Sequence variants of a nanobody against a DPANN transposase IS200-like protein

The nanobody covered a surface of strands, flanking helices and loops, with both nonpolar and charged side chains, on a transposase IS200-like domain-containing protein from the DPANN group. All structures and effects on binding were computed predictions, not measurements.

Target sequence: METKYKHYRNSVGNGLRNVQITTKCRYRMMRKERIATYCKVSIEEACKKHKIEIVILKVLPEHSHLMVDIPRTMSDSKLMQILKGLSAFILFRLCPNLRKRYPKGHFWSDGYFCEGVGVNDFEKVYNYIEKQEEHHGLA

Starting nanobody: QWQLVESGGGLVQAGGSLRLSCTASGFTVSDYFMGWYRQTAGNEREWVAFILRRGLTNYADSVKGRFTISRDNAKNTVYLQMNSLKPEDTAVYYCAAKESSSSGFSWGQGTPVTVSS

Computed backbone of the complex, before any changes:
Amino acid sequence: METKYKHYRNSVGNGLRNVQITTKCRYRMMRKERIATYCKVSIEEACKKHKIEIVILKVLPEHSHLMVDIPRTMSDSKLMQILKGLSAFILFRLCPNLRKRYPKGHFWSDGYFCEGVGVNDFEKVYNYIEKQEEHHGLA
Amino acid sequence: QWQLVESGGGLVQAGGSLRLSCTASGFTVSDYFMGWYRQTAGNEREWVAFILRRGLTNYADSVKGRFTISRDNAKNTVYLQMNSLKPEDTAVYYCAAKESSSSGFSWGQGTPVTVSS
């Protein structure tokens, strides 16, 4: 079942976004520390290429949760294309064996969460993400 | 290797102003998420202001309109201009830098600010 996406634009003075992306079929692929590390690097590189500042990033077994600051000219749709599409492309270059599990190259689920972060909510959102436990086993 | 040195704290009368400085070494302030926090005795540190790499600034409600965070990249320094100071602004003020997207903050030693009535 696809999750309907929900996003808000905040075009007035604020590029902060609270974002979650989930692995296809909610597979717990990022429970493994090696896969989680490749996912972190892939998301970071995708954001760097497009001048998206990652404020905080947590990689959990079945989803990634992050707060980002996007350029004023970037839509939420473009942000999600970069976070899901480009990061998956980079991930498969770093870890080609994942293609065996994802032959069509769709590591992330179609659904996502993306919500503007009010300037007065910054620390609340930041602390919520920071307190999430990354649970990775060696495999 | 990374160091943050705060200065500019002191004693000031209510309604007065202070400018805090945070000079960084080992990294460039414009490349990282920078901020100011403050702490009163017996309490956890609370955020005051931040400045992101792109220059987005944000303030706690209690200081909005009175405090301004800024940076001078040539001096590798972040500032907190504090105007219209109130006794409740009395605290130790800490400069903070976020080293990576998934790490906590690196902290300076703190600079005390006392606002007398």
């Amino acid at each position: 079942m696809e999750t309907k996406y929900k996003h808000y634009r905040n075009s007035v003075g604020n590029g902060l976004r609270n974002v979650q992306i989930t692995t296809k079929c909610r597979y717990r692929m990022m429970r493994k520390e090696r896969i989680a590390t490749y996912c972190k690097v892939s998301i970071e590189e995708a954001c760097k290429k497009h001048k998206i500042e990652i404020v905080i990033l947590k990689v959990l077994p079945e989803h990634s949760h992050l707060m980002v600051d996007i350029p004023r000219t970037m839509s939420d749709s473009k942000l999600m294309q970069i976070l899901k599409g480009l990061s998956a492309f980079i991930l498969f270059r770093l870890c080609p064996n994942l293609r065996k599990r994802y032959p069509k190259g769709h590591f992330w689920s179609d659904g996502y969460f993306c919500e503007g972060v009010g300037v007065n909510d910054f620390e609340k959102v930041y602390n919520y993400i920071e307190k999430q436990e990354e649970h990775h086993g060696l495999a | 290797q990374w160091q943050l040195v705060e200065s500019g704290g002191g004693l000031v009368q209510a309604g007065g102003s202070l400018r805090l400085s945070c000079t960084a070494s080992g990294f460039t302030v414009s490349d990282y998420f920078m901020g100011w926090y403050r702490q009163t005795a017996g309490n956890e540190r609370e955020w005051v202001a931040f400045i992101l790499r792109r220059g987005l600034t944000n303030y706690a409600d209690s200081v909005k309109g009175r405090f301004t965070i800024s940076r001078d990249n040539a001096k590798n320094t972040v500032y907190l201009q504090m105007n219209s100071l109130k006794p409740e602004d009395t605290a130790v003020y800490y400069c903070a830098a976020k080293e990576s997207s998934s790490s906590g903050f690196s902290w300076g030693q703190g600079t005390p600010v006392t606002v007398s009535s």

Residues were numbered sequentially along each chain, not by an antibody scheme. Each round edited the parent, the best nanobody up to that point, which was replaced only when a variant outranked it.

Round 1 changed phenylalanine 33 to lysine in CDR1 and phenylalanine 105 to leucine in CDR3. The former had rested on target Val55, and the latter had grazed target Tyr126. The variant was predicted to associate less readily than the parent. It could not be placed reliably, and neither edit could be blamed alone.

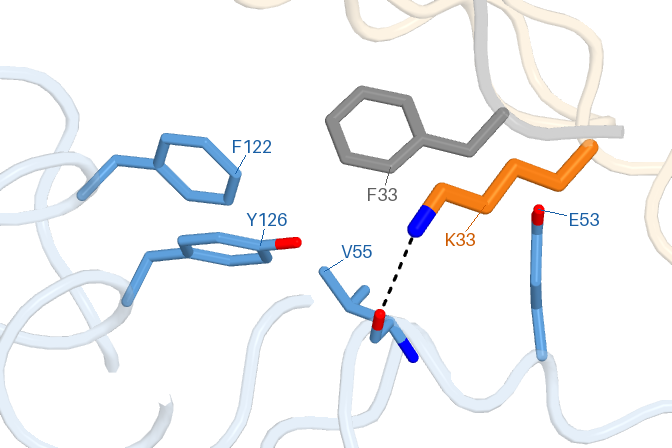
Phenylalanine 33 to lysine near target Val55 and Phe122, with the old side chain gray, the new one orange and target residues blue. Each close-up shows one of several predicted models, with close polar atoms joined by dashes; the discussion ignores those that don't recur across predictions.

Round 2 changed leucine 52 to valine and leucine 56 to tyrosine in CDR2. Leu52 had lain against target Glu53, Val55 and Asp69, and Leu56 against target Leu16. Owing to these edits, the modelled complex weakened. Its geometry was uncertain, perhaps because one or both sites depended on leucine's shape.

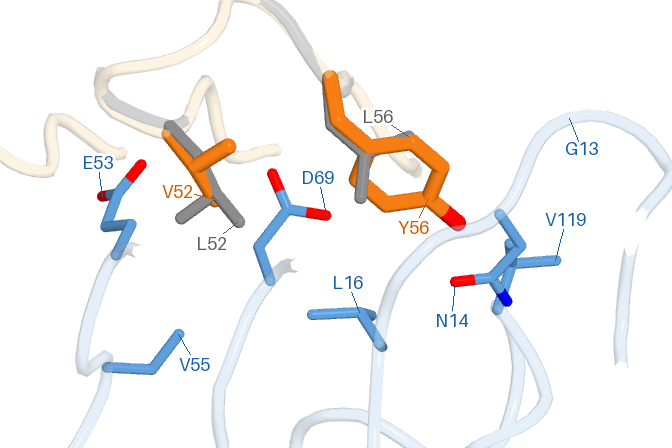
Leucine 52 to valine and leucine 56 to tyrosine, overlaid on the parent's pose near target Leu16 and Val55.

Round 3 changed arginine 53 to tyrosine in CDR2. The arginine had held target Glu53 through packing, a salt bridge and a backbone hydrogen bond. With this edit, predicted binding went down. No dependable pose emerged, plausibly because a neutral ring could not replace the charge pair.

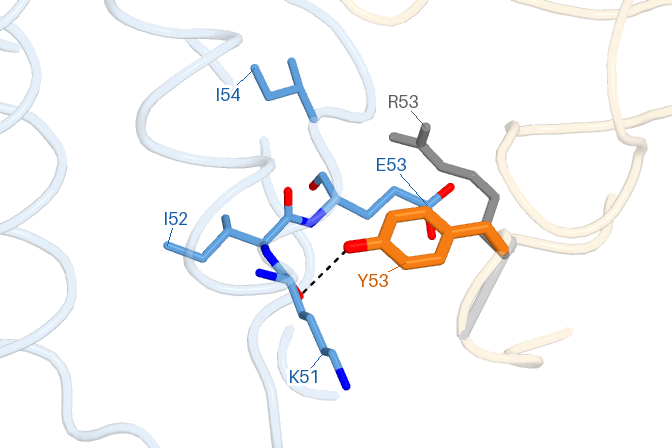
Arginine 53 to tyrosine near target Glu53.

Round 4 changed lysine 98 to tryptophan in CDR3, where the lysine had hydrogen-bonded to target Tyr126. Placed in the parent, the edit shifted predicted binding unfavorably. The new contacts were unresolved, but the site may have needed a flexible, positive side chain.

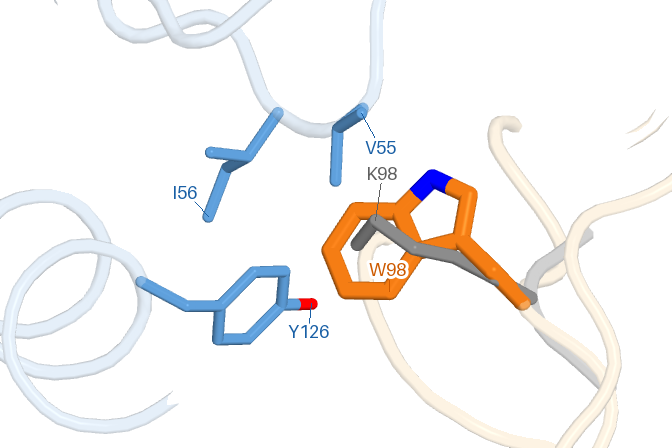
Lysine 98 to tryptophan, overlaid on the parent's pose near target Val55 and Tyr126.

Round 5 changed leucine 52 to phenylalanine, over target Glu53, Val55 and Asp69, and serine 102 to tyrosine, where CDR3 had brushed target Lys40 and Leu57. The variant was expected to bind more weakly than the parent. Its placement was uncertain, possibly because one of the rings crowded the interface.

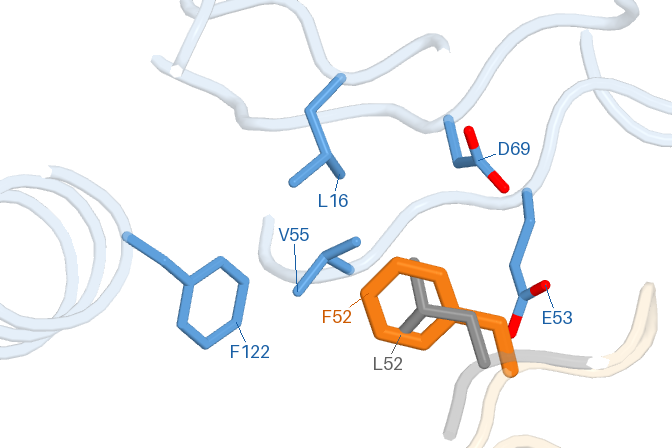
Leucine 52 to phenylalanine near target Val55 and Asp69.

Round 6 changed phenylalanine 50 to methionine and asparagine 58 to phenylalanine in CDR2. Phe50 had pressed on target Phe122, while Asn58 had touched target Val119 and hydrogen-bonded to its backbone. The variant was predicted to associate about as readily as the parent, which was retained. Phe58 reached target Leu16, Val119 and Phe122, but Met50 scarcely met Phe122, and binder Leu56 lost Leu16. Gains and losses in packing may have cancelled.

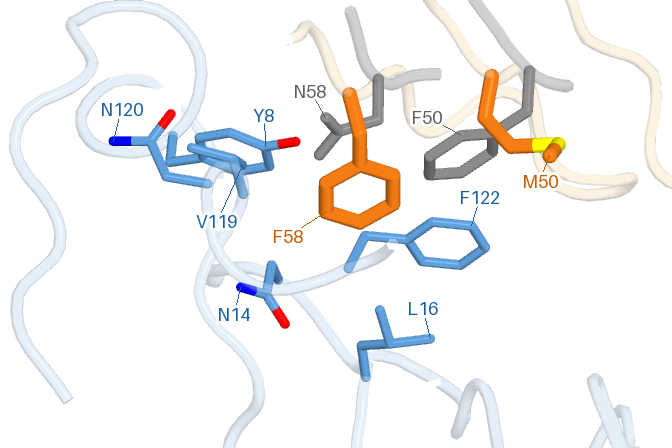
Phenylalanine 50 to methionine and asparagine 58 to phenylalanine near target Leu16, Val119 and Phe122.

Round 7 changed phenylalanine 33 to tyrosine, adding a hydroxyl to the ring that sat on target Val55. The predicted complex weakened as a result. No clear pose was obtained, and the hydroxyl may have been too polar or bulky for this contact.

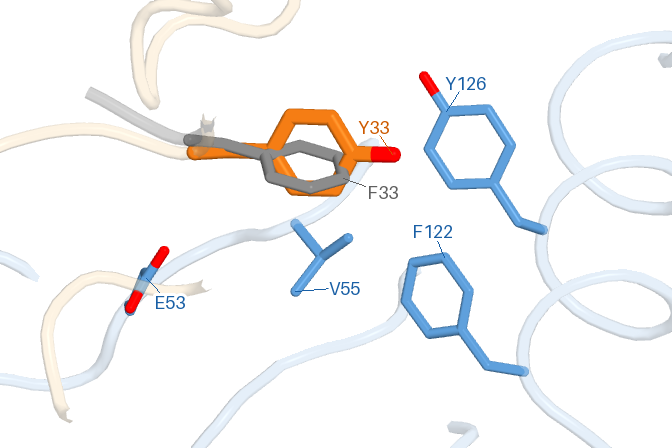
Phenylalanine 33 to tyrosine near target Val55 and Tyr126.

Round 8 changed phenylalanine 33 to asparagine at the same contact with target Val55. When this edit was made, computed binding fell. The pose was again unreliable. Together with lysine and tyrosine, asparagine suggested that the position preferred a wholly nonpolar side chain.

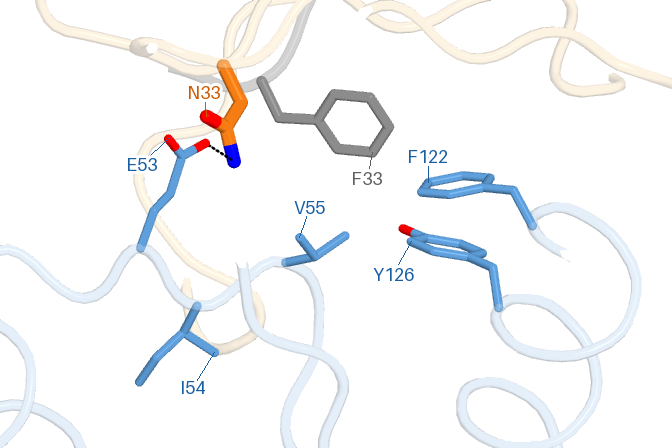
Phenylalanine 33 to asparagine near target Glu53 and Val55.

Round 9 changed serine 101 to tyrosine in CDR3. The serine had hydrogen-bonded to target Glu44, touched Ile54 and paired backbones with Leu57. The edit left predicted binding about where it was and was not kept. Tyr101 still bonded to target Glu44 and lay against Glu44, Ile54, Ile56 and Leu57, and binder Lys64 gained a bond to the target Val119 backbone. Loss of the backbone pairing may have offset these gains.

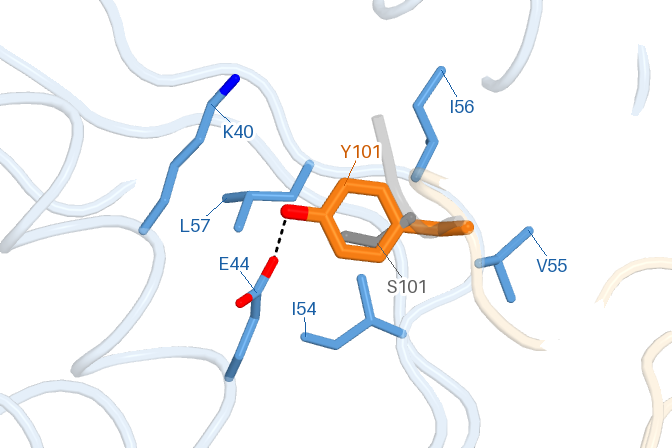
Serine 101 to tyrosine near target Glu44, Ile54 and Leu57.

Round 10 changed arginine 53 to tyrosine, at the salt bridge with target Glu53, and serine 102 to tryptophan, at the faint contact with target Lys40 and Leu57. Weaker binding than the parent's was predicted. The variant had no trustworthy pose, so tryptophan apparently did not compensate for the missing arginine.

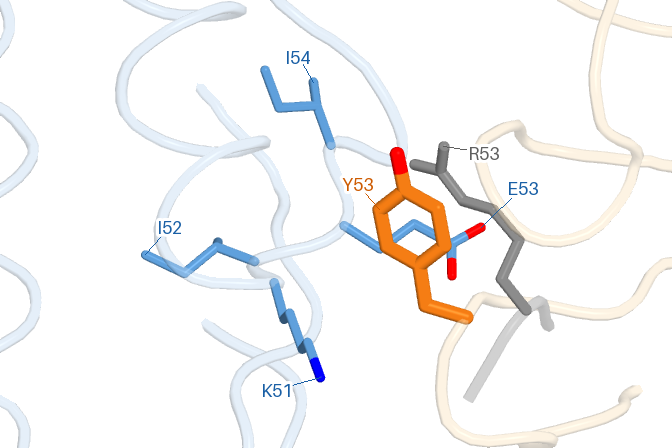
Arginine 53 to tyrosine near target Ile52 and Glu53.

Round 11 changed asparagine 58 to leucine, replacing the amide that bonded to the target Val119 backbone. The variant was predicted to associate far more readily and became the parent. Leu58 nestled against target Leu16, Val119 and Phe122. Binder Phe50 also reached target Tyr126, and framework Asp61 gained a backbone hydrogen bond with target Glu123. Covering this hydrophobic patch was probably worth more than the amide's bond, which water could also supply.

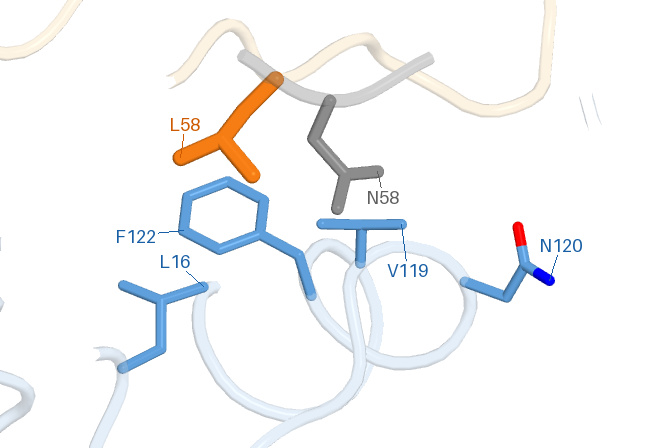
Asparagine 58 to leucine near target Leu16, Val119 and Phe122.

Round 12 changed tyrosine 32 to arginine in CDR1 and arginine 54 to lysine in CDR2. Tyr32 had made no lasting contact, whereas Arg54 had formed a salt bridge with target Asp69, leaned on Pro71 and bonded to the Lys51 backbone. These edits weakened the modelled complex. Arg32 was unengaged, and Lys54 kept only the backbone bond, making its lost contacts the likelier cause.

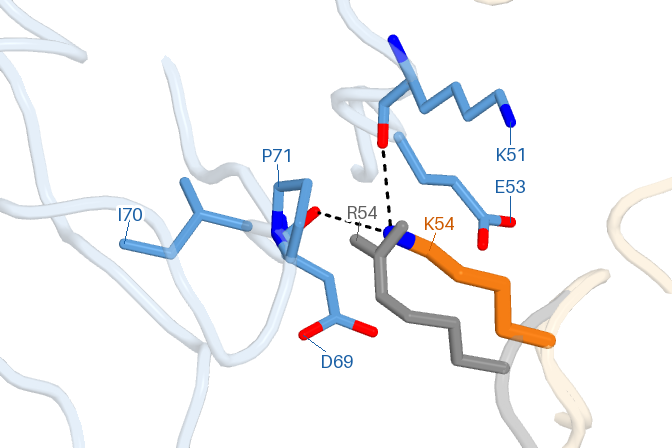
Arginine 54 to lysine near target Lys51, Asp69 and Pro71.

Round 13 changed serine 102 to valine and serine 103 to threonine in CDR3. In this parent, Ser102 had skimmed target Glu44 and Ser103 had lacked a steady partner. With these edits, predicted binding went up, and both were carried forward. Val102 settled against target Lys40 and Val41, a plausible source of the gain, while Thr103 stayed free. Binder Lys98 gained a bond to the target Ile54 backbone and binder Ser101 packed against target Leu57, although binder Arg53 lost its salt bridge.

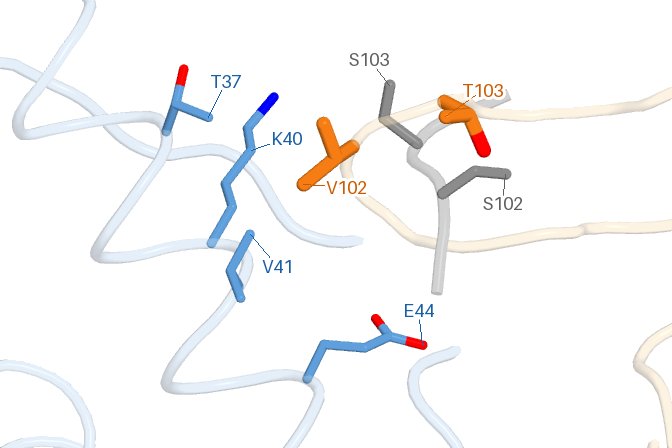
Serine 102 to valine and serine 103 to threonine near target Lys40 and Val41.

Round 14 changed valine 102 to glutamate, at the contact with target Lys40 and Val41. Introduced into the parent, the edit moved computed binding unfavorably. Glu102 only grazed target Lys40 and Glu44, and binder Lys98 and Ser101 lost hydrogen bonding. Reduced nonpolar packing and repulsion from target Glu44 probably outweighed any attraction to Lys40.

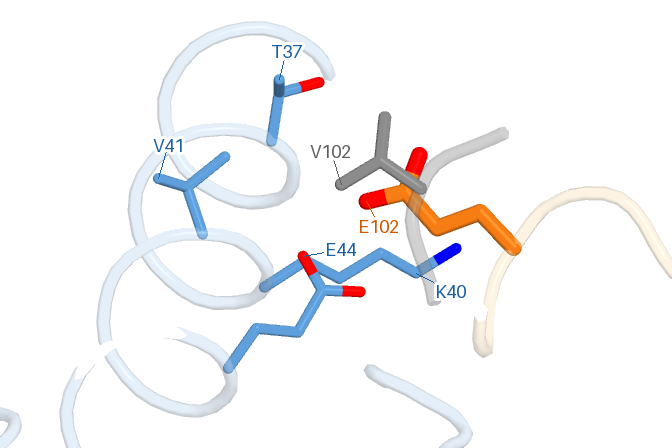
Valine 102 to glutamate near target Lys40 and Glu44.

Round 15 changed arginine 54 to lysine and, in CDR3, serine 100 to aspartate. Arg54 had engaged target Asp69, Pro71 and the Ile70 backbone, and Ser100 had lightly touched target Glu44. The variant was expected to bind far more weakly than the parent. Lys54 kept the salt bridge but lost target Pro71 and switched backbone partners, and binder Val102 lost target Val41. Asp100 sat close to target Glu44, so repulsion likely contributed, although neither edit was tested alone.

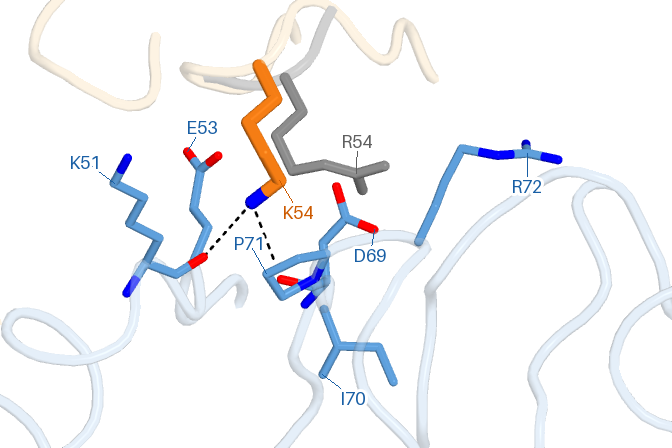
Arginine 54 to lysine near target Asp69, Ile70 and Pro71.

Round 16 changed lysine 98 to arginine and valine 102 to serine. Lys98 had bonded to the backbone of target Ile54 and Val55, and Val102 had rested on target Lys40 and Val41. The variant was predicted to associate about as readily as the parent and was set aside. Arg98 kept those bonds, Ser102 traded the packing for a backbone hydrogen bond with target Glu44, and binder Arg53 regained its salt bridge. The edits could have been either neutral or opposed.

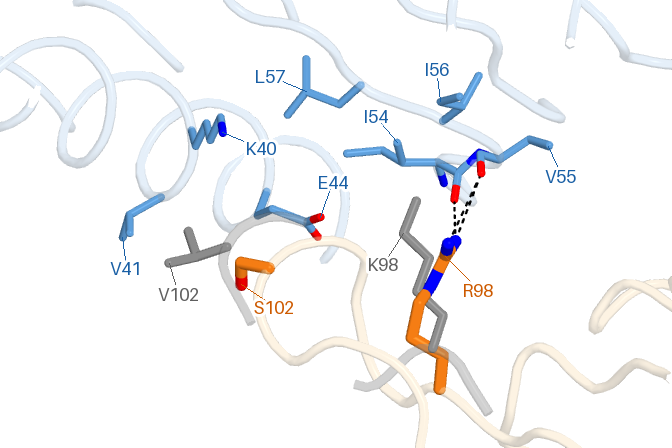
Lysine 98 to arginine and valine 102 to serine near target Glu44, Ile54 and Val55.

Round 17 changed lysine 98 to arginine alone, at the backbone of target Ile54 and Val55. Owing to this edit, the modelled complex strengthened, and the variant became the parent. Arg98 had the same partners as lysine, so its own contacts did not explain the gain. Elsewhere, binder Arg53 recovered its salt bridge and Lys64 bonded to the target Val119 backbone, while binder Val102 lost target Val41. Comparison with round 16 favored valine over serine at position 102.

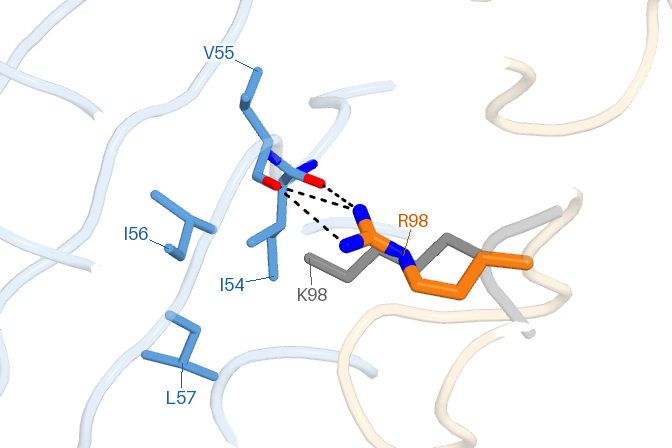
Lysine 98 to arginine near target Ile54 and Val55.

Round 18 changed leucine 58 to glutamine, over target Leu16, Val119 and Phe122. When this edit was made, predicted binding dropped sharply. Gln58 retained only target Phe122, and binder Ser101 lost its packing against target Ile54. As with asparagine, a polar amide seemed poorly suited to this hydrophobic patch.

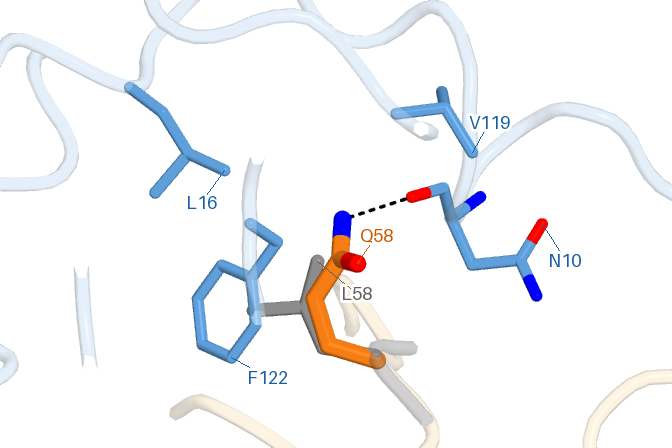
Leucine 58 to glutamine near target Leu16, Val119 and Phe122.

The best design overall came from round 17 and carried asparagine 58 to leucine, lysine 98 to arginine, serine 102 to valine and serine 103 to threonine. Its predicted binding was far better than that of the starting nanobody, and its interface was modelled with confidence.

Final nanobody: QWQLVESGGGLVQAGGSLRLSCTASGFTVSDYFMGWYRQTAGNEREWVAFILRRGLTLYADSVKGRFTISRDNAKNTVYLQMNSLKPEDTAVYYCAARESSVTGFSWGQGTPVTVSS

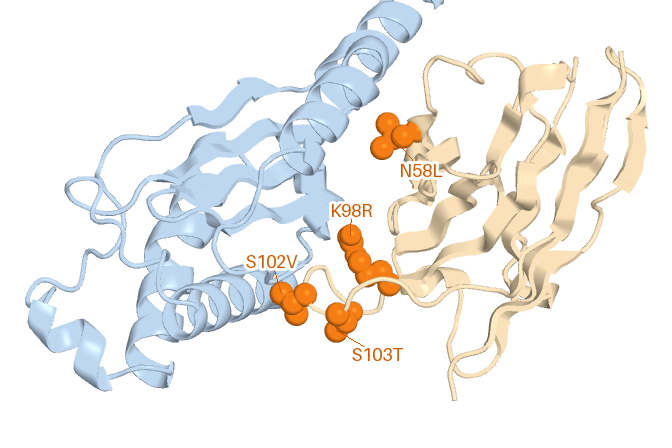
The whole final complex, with the target pale blue, the binder pale orange and side chains differing from the start as orange spheres.

Above all, the predictions favored leucine at binder position 58 to cover target Leu16, Val119 and Phe122. Binder Phe33, Trp47, Phe50, Leu52 and Leu56 extended this nonpolar packing across target Val55 and Tyr126, and valine suited position 102 beside target Lys40. Arginine was favored at binder positions 53 and 54, facing target Glu53 and Asp69, and at 98, facing the strand backbone. Position 101 accepted serine or tyrosine, both bonding to target Glu44. The predictions disfavored amides at 58, more polar residues at 33, aromatic replacements at 53 and 98, and acidic side chains near target Glu44. Lysine at 54 and reshaping of Leu52 or Leu56 also fared poorly, though these were tested only in paired edits.